The target is the phage gp6-like head-tail connector protein.

Target sequence: MLLTLDEIKMQCRLENDFTDEDRLLELLALAAEAKATTYLNRNLYKTNDEIPELDEDGMVITEDIRLGLLMLVSHWYENRSSVSELEKSATPMAFEFLLQPRRLPVSGF

Starting nanobody, numbered sequentially along the chain: QVQLVESGGGPVEAGGSLRLSCAASGRGLRAFLFAWFRQAPGKEREFLSVLALGSGWTSIADSVKGRFTMSRDPAKITVYLQMNGLKPEDTAVYYCAAAGGWNVFGFGRPENYDDWGQGTQVTVSS

Predicted starting complex, target first:
């Protein structure tokens, strides 16, 4: 995961030794990574060495993107009782605001 | 579209090991998830494992947990399936699949993957 469980738990106001929802938190973090990849039109990596040569638009995750992912995960976590709403939910404006400066346009536009 | 090419299949004796490879290529790579599936004769495609490309996060099906491991090459868009302790019931065509979208609750479903390799045959003899 690009995020750590410790960061996620801090953002969600959970104790580090509370492990009952670790699988849910991991799935939310994975979903946040997918949303960010789609929004940015580029893949995110932990380190430069992990960027494949063929992925010309790939980038290392930055602290502003990390914050955006954490906000998205906590948003979904706080609203988790409406799972069908999660599948249809709009991305928070704060997430888009943080990521927008690094967004690449759709090819050719 | 991502092109996927599997390799490393073939005959193997029971208790043996194989390492399958899936090389991804294509312009404008948008693969977020990579998965391994298999299909035995007369059966539906079975989910084996998934890997998120960027983070390296993996999940593996309970039926093969402890025997199969999924990994990736950090520098290349190549994913691997390490298969140990092979049994005759592991005989199947093994497929690599890729998805570029949101699949958090459906990564075990073949219909959620956009691109598929042609498959590589694994045959485990007793």
């Amino acid at each position: 995961m690009l995020l750590t469980l410790d960061e996620i738990k801090m953002q969600c106001r959970l104790e580090n030794d509370f492990t009952d929802e670790d699988r849910l938190l991991e799935l939310l973090a994975l979903a946040a990574e997918a949303k960010a990849t789609t929004y940015l039109n580029r893949n995110l990596y932990k380190t430069n060495d992990e960027i494949p040569e063929l992925d010309e638009d790939g980038m290392v995750i930055t602290e502003d993107i990390r914050l955006g992912l954490l906000m998205l995960v906590s948003h979904w976590y706080e609203n988790r009782s409406s799972v069908s709403e999660l599948e249809k939910s709009a991305t928070p404006m704060a997430f888009e605001f943080l990521l927008q400066p690094r967004r690449l346009p759709v090819s050719g536009f | 579209q991502v092109q996927l090419v599997e390799s490393g299949g073939g005959p193997v004796e029971a208790g043996g090991s194989l390492r399958l490879s899936c090389a991804a290529s294509g312009r404008g790579l948008r693969a977020f998830l990579f998965a391994w599936f298999r299909q035995a004769p007369g059966k539906e495609r079975e989910f084996l494992s998934v890997l998120a490309l960027g983070s390296g996060w993996t999940s593996i099906a309970d039926s093969v947990k402890g025997r199969f491991t999924m990994s990736r090459d950090p520098a290349k868009i190549t994913v691997y399936l390490q298969m140990n302790g092979l049994k005759p019931e592991d005989t199947a065509v093994y497929y690599c699949a890729a998805a570029g979208g949101w699949n958090v609750f459906g990564f075990g479903r073949p219909e959620n993957y956009d691109d598929w390799g042609q498959g590589t045959q694994v045959t485990v003899s007793s």

All structures and changes in binding described here come from computational prediction, and none has been measured in the lab.

The first variant carries S55R in the binder's CDR2 and is predicted to bind more weakly than the starting sequence, which remains the working design. A small hydroxyl side chain gives way to a long, positively charged one. Neither nanobody settles into a reliable position on the target, so no particular contact can be blamed.

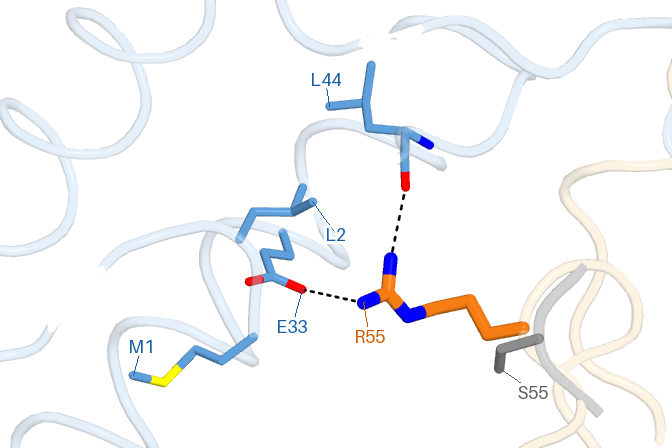
S55R near target M1, L2, E33 and L44, with the old binder laid onto the new pose, the old side chain in gray, the new one in orange and target residues in blue. These views use one predicted model apiece and draw its polar contacts as dashes; the text follows the consensus of the predictions, so the two can differ.

Pairing L53S with S55G, both in CDR2, also weakens predicted binding. The replacements remove a hydrophobic side chain and give the loop more freedom, but the placement stays uncertain and their effects cannot be separated.

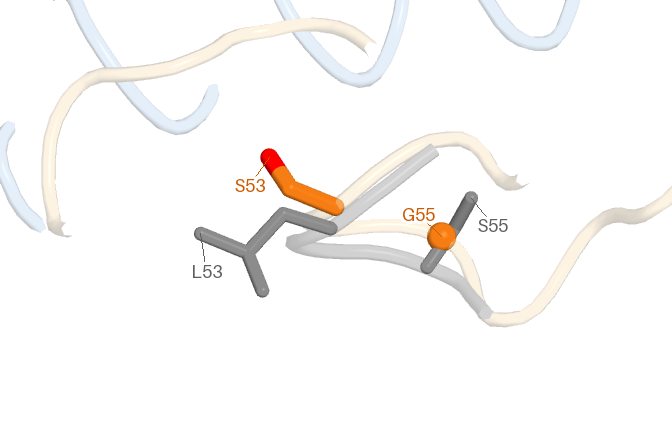
L53S and S55G, with the old binder laid onto the new pose and no target residue close enough to draw.

With R30Y in CDR1 and F107Y in CDR3, predicted binding is about the same. This variant does have interpretable contacts: binder Y30 lies against target D57 and hydrogen-bonds to it, while binder Y107 hydrogen-bonds to target R23. Both are plausible partners for a tyrosine hydroxyl, yet the pair brings no clear gain and is not kept.

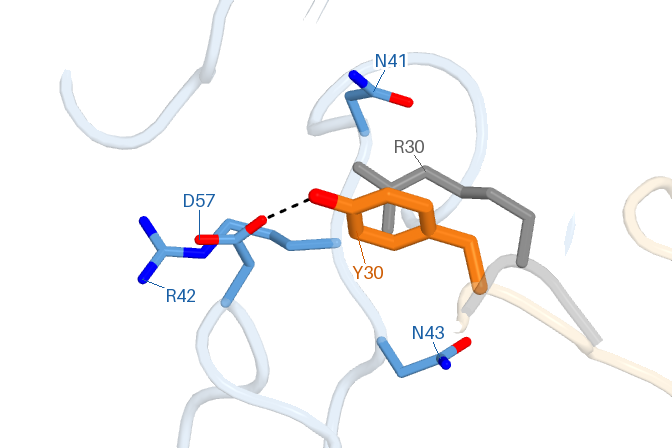
R30Y beside target N41, R42, N43 and D57.

G54Q and S55W together give a nanobody expected to bind more weakly. They add considerable bulk at adjacent CDR2 positions, and without a dependable pose it is unclear whether either is tolerated.

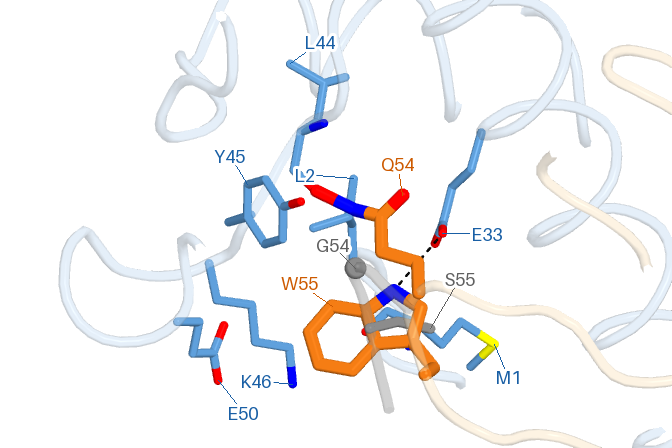
G54Q and S55W among target M1, L2, E33, L44, Y45, K46 and E50.

The next variant combines L53A and G54P, and it too is predicted to bind more weakly. Alanine trims the hydrophobic surface of CDR2 and proline restricts its backbone. No trustworthy interface emerges to show which matters.

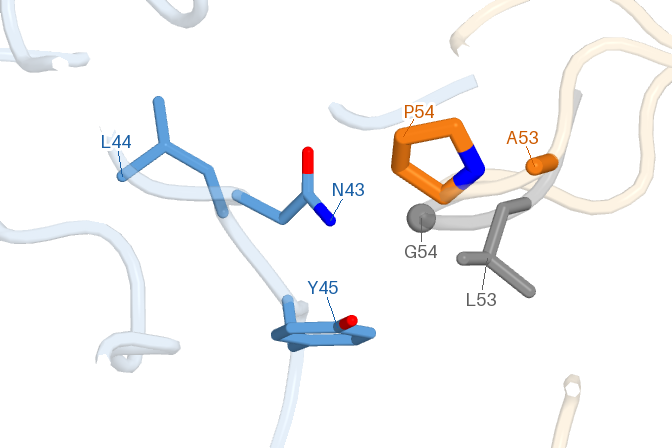
L53A and G54P near target N43, L44 and Y45.

G54P on its own lowers predicted affinity, so proline needs no second replacement to be unfavorable here. Glycine can adopt backbone angles that proline cannot, and CDR2 may depend on that freedom, although the pose is too uncertain to confirm it.

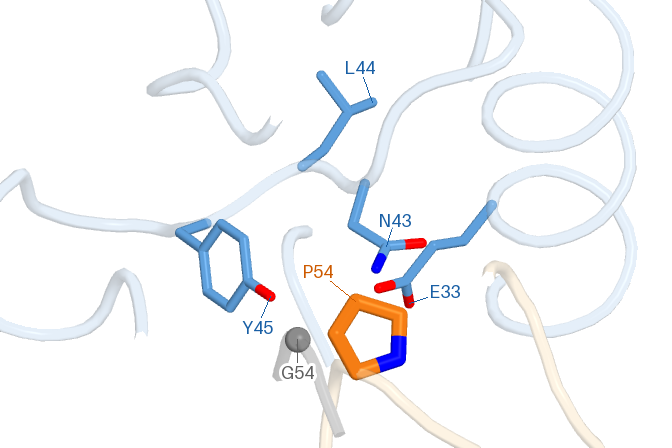
G54P near target E33, N43, L44 and Y45.

For R30D with S55Y, the prediction is again weaker binding. One replacement reverses a charge in CDR1 and the other puts an aromatic ring in CDR2. The nanobody still lacks a well-defined position, leaving the cause open.

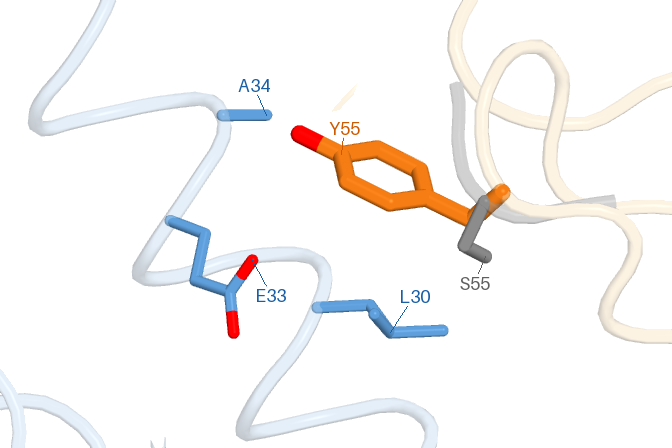
S55Y near target L30, E33 and A34, with the old binder laid onto the new pose.

S55L alone is predicted to bind more weakly. There are no reliable contacts to compare, but leucine and arginine have now each fared worse than serine as single replacements. Since one is hydrophobic and the other charged, added size or the lost hydroxyl is a plausible common cause.

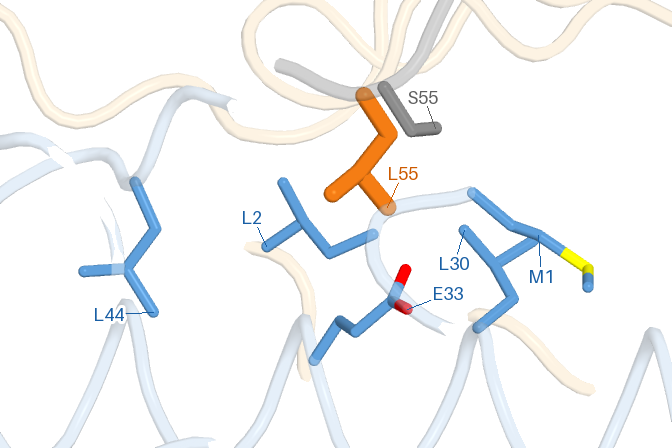
S55L among target M1, L2, L30, E33 and L44.

Combining R30Y with V104D in CDR3 reduces predicted affinity. The contacts that binder Y30 made alongside Y107 cannot be confirmed in this poorly defined complex. Turning a hydrophobic valine into a charged aspartate could be costly, but that replacement is not tested alone.

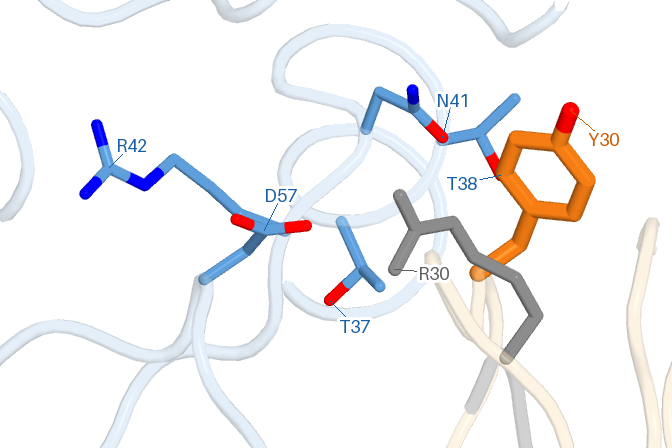
R30Y near target T37, T38, N41, R42 and D57.

W102F, in CDR3, leaves predicted binding essentially unchanged. The smaller ring rests on target L30, A31 and A34, a hydrophobic stretch of helix, whereas the tryptophan version has no settled pose. The chemistry looks suitable but yields no clear advantage, and W102 stays.

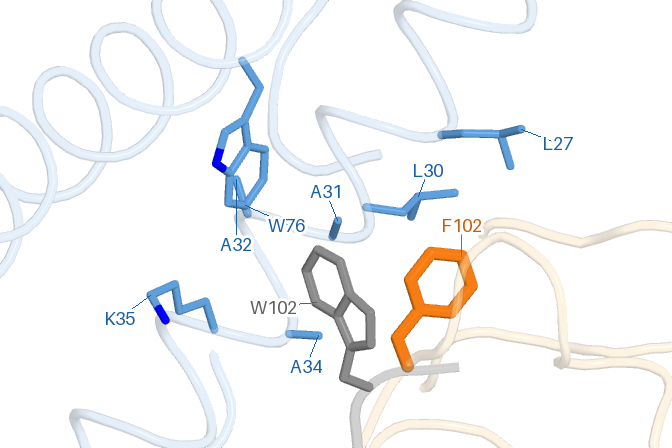
W102F beside target L27, L30, A31, A32, A34, K35 and W76.

A variant with R30N and F32Y, both in CDR1, is expected to bind more weakly. It removes a positive charge and adds a hydroxyl to a nonpolar ring. Its placement is unreliable, so contacts offer no explanation.

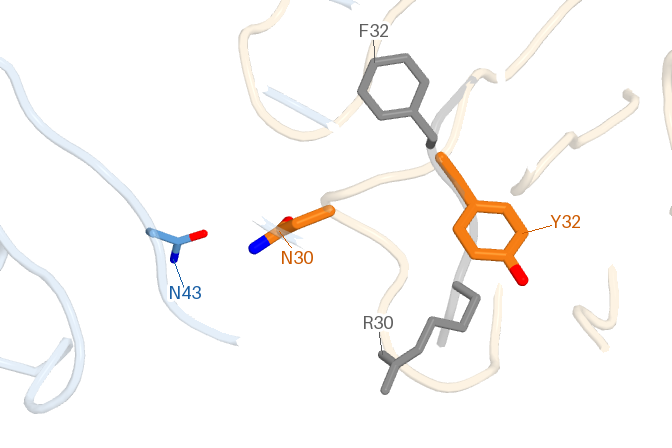
R30N and F32Y near target N43, with the old binder laid onto the new pose.

F32V with G54L is likewise predicted to bind more weakly. CDR1 loses an aromatic ring while CDR2 gains a branched side chain, and neither change can be traced to a dependable contact. The working design is still the starting sequence.

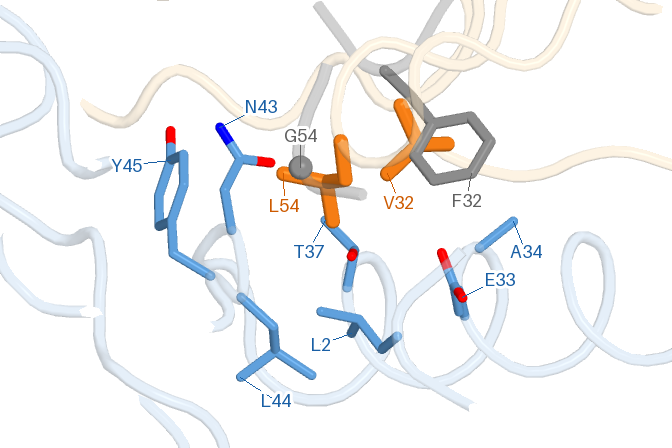
F32V and G54L among target L2, E33, A34, T37, N43, L44 and Y45.

With G28K in CDR1 and L53W in CDR2, the nanobody is predicted to bind far more tightly, and this variant becomes the working design. An uncertain placement gives way to a defined interface. Binder K28 forms a salt bridge with target D57, which glycine has no side chain to make. Binder W53 lies against target Y45 and hydrogen-bonds to it. Tryptophan offers both a broad aromatic face and an NH donor, neither of which leucine has, nor the serine and alanine tried earlier in that combination. These contacts probably help fix the nanobody against the target's loop residues, though the gain belongs to the pair and cannot be divided between them.

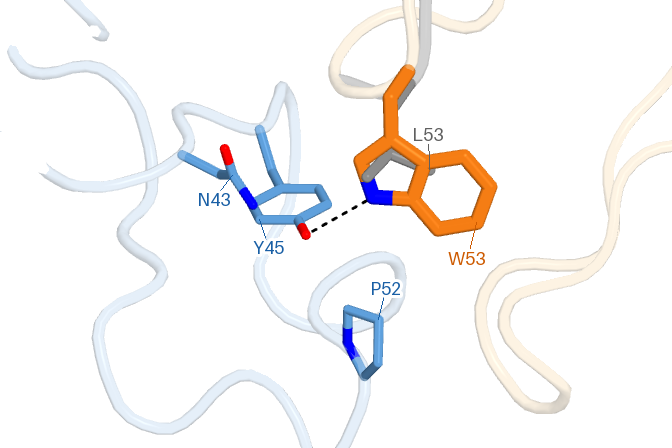
L53W beside target N43, Y45 and P52.

Adding A99G and F107Y in CDR3 gives tighter predicted binding, and both join the working design. Binder F107 only grazes target R23 and L27, while Y107 packs against both and hydrogen-bonds to R23. Tyrosine suits this mixed patch because its ring can cover nonpolar atoms while its hydroxyl meets the arginine. Binder position 99 makes no lasting target contact as either alanine or glycine, so any effect there is probably on loop shape. The tyrosine offers the more visible explanation, but it is not isolated, and it brought no clear gain when paired with R30Y in the starting sequence.

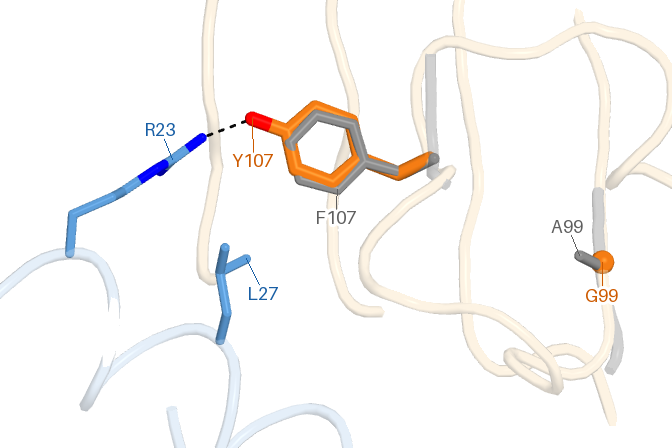
A99G and F107Y, with target R23 and L27.

A31H in CDR1 together with F105Y in CDR3 is predicted to bind far more weakly, and the working design keeps neither. Before the change, binder A31 just brushes target N43, and binder F105 nestles against target L24, L27 and L28. Afterwards the complex has no reliable pose. A hydroxyl among those leucines may find no hydrogen-bond partner, and histidine may be too large beside N43, so either could be responsible. The same phenylalanine-to-tyrosine change that finds an arginine at binder position 107 faces much less polar surroundings at 105.

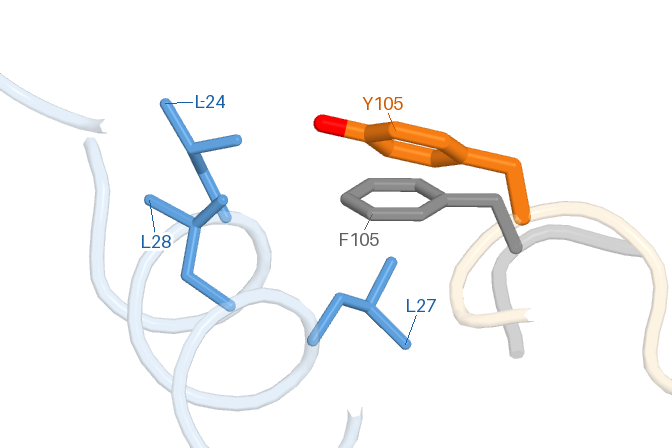
F105Y with target L24, L27 and L28, the variant laid onto the earlier design's pose.

Predicted affinity also falls sharply with F32L and G54R, which are not carried forward. In the working design, binder F32 covers target L30, E33 and A34 on the helix, and binder G54 sits lightly against target L2, L44, Y45 and K46. The variant loses that defined placement. Leucine may cover the helix less well than a flat ring, while arginine brings bulk and positive charge close to target K46. The pair does not distinguish these possibilities.

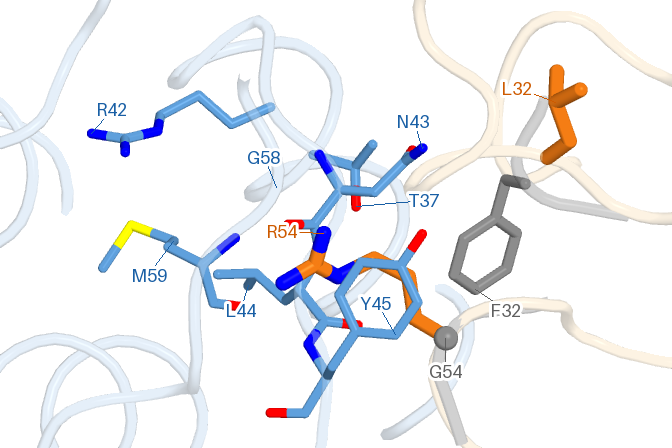
F32L and G54R with target T37, R42, N43, L44, Y45, G58 and M59, the variant laid onto the earlier design's pose.

W102D, in CDR3, is predicted to bind more tightly and enters the working design. Neither the tryptophan nor the aspartate keeps a steady contact with the target, so contacts do not explain the gain. Replacing a large hydrophobic ring with a small charged group might favor a useful loop conformation, but that is conjecture. The helix contacts seen earlier with F102 arose in a different background and do not appear to be required.

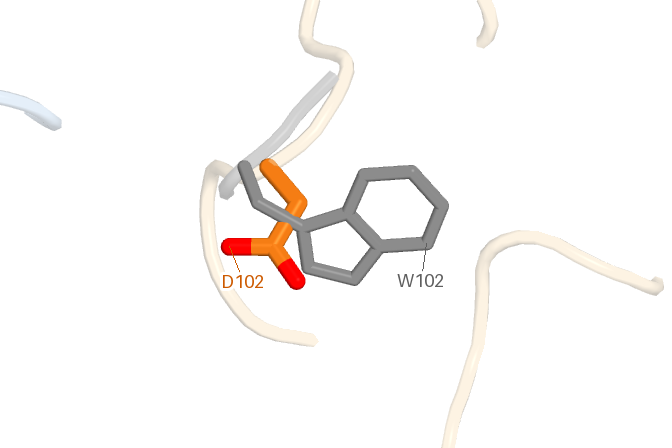
W102D, with no target residue close enough to draw.

G54L by itself makes predicted binding far weaker and is discarded. Where binder G54 lightly touches target L2, L44, Y45 and K46, the leucine presses on target N43 and the nanobody shifts. Binder W53 loses both its packing and its hydrogen bond with target Y45, and binder S55 loses its hydrogen bond to the backbone of target M1. New contacts, from binder W57 to target R23 and from binder F105 to target W76 and L86, do not compensate. The likely reading is that CDR2 needs glycine's small size or backbone freedom to sit against the target. That fits the weaker predictions for every variant that replaces G54, whether with proline, glutamine, arginine or leucine.

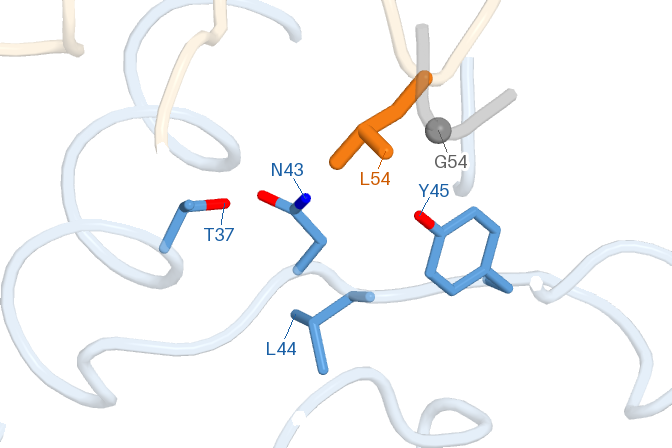
G54L beside target T37, N43, L44 and Y45.

The best design overall carries G28K, L53W, A99G, W102D and F107Y. It is predicted to bind far more tightly than the starting nanobody, with moderate confidence in the modelled interface.

Final sequence: QVQLVESGGGPVEAGGSLRLSCAASGRKLRAFLFAWFRQAPGKEREFLSVLAWGSGWTSIADSVKGRFTMSRDPAKITVYLQMNGLKPEDTAVYYCAAGGGDNVFGYGRPENYDDWGQGTQVTVSS

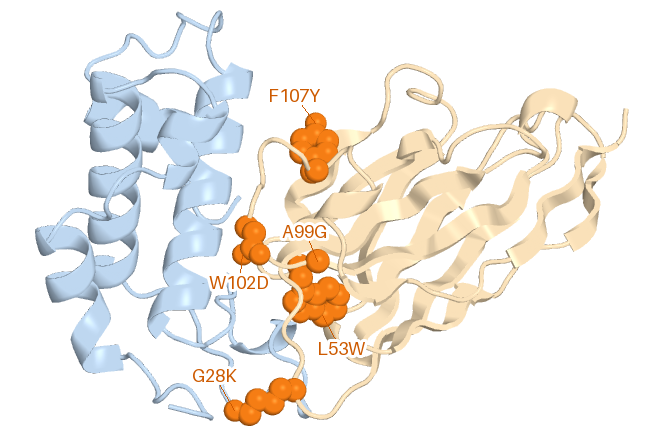
The whole final complex, with the target in pale blue, the binder in pale orange and the side chains that differ from the start as orange spheres.

The predictions favor a binder that covers the target's hydrophobic helical surface and anchors itself with polar contacts around it. On that surface they favor nonpolar side chains: binder F105 against target L24, L27, L28, V83 and E87, binder V104 against target L30 and A31, and binder F32 against target L30, E33 and A34. Binder W57 adds packing on target M1 and L30. At the more polar edge, binder Y107 combines a ring for target L27 with a hydroxyl for target R23, which also hydrogen-bonds to binder S59.

Along the target's loops, the favored arrangement has a positive side chain at binder position 28 for target D57 and a large aromatic that can hydrogen-bond at 53 for target Y45. Next come glycine at 54 and a small polar serine at 55, which bonds to the backbone of target M1. Binder R30 hydrogen-bonds to target N41, and the backbone of binder L29 to target N43. The framework takes part too, with binder R72 forming a salt bridge to target E50, binder P74 resting on the same residue, and binder I77 on target P52 and L54, although none of these framework positions is varied. Binder position 102 makes no steady contact, and aspartate is favored there over tryptophan.

The clearest things to avoid, according to the predictions, are replacing binder G54 and enlarging binder S55. Adding polarity at binder 104 or 105, enlarging binder A31 and altering binder F32 also look risky, though that evidence comes only from paired replacements.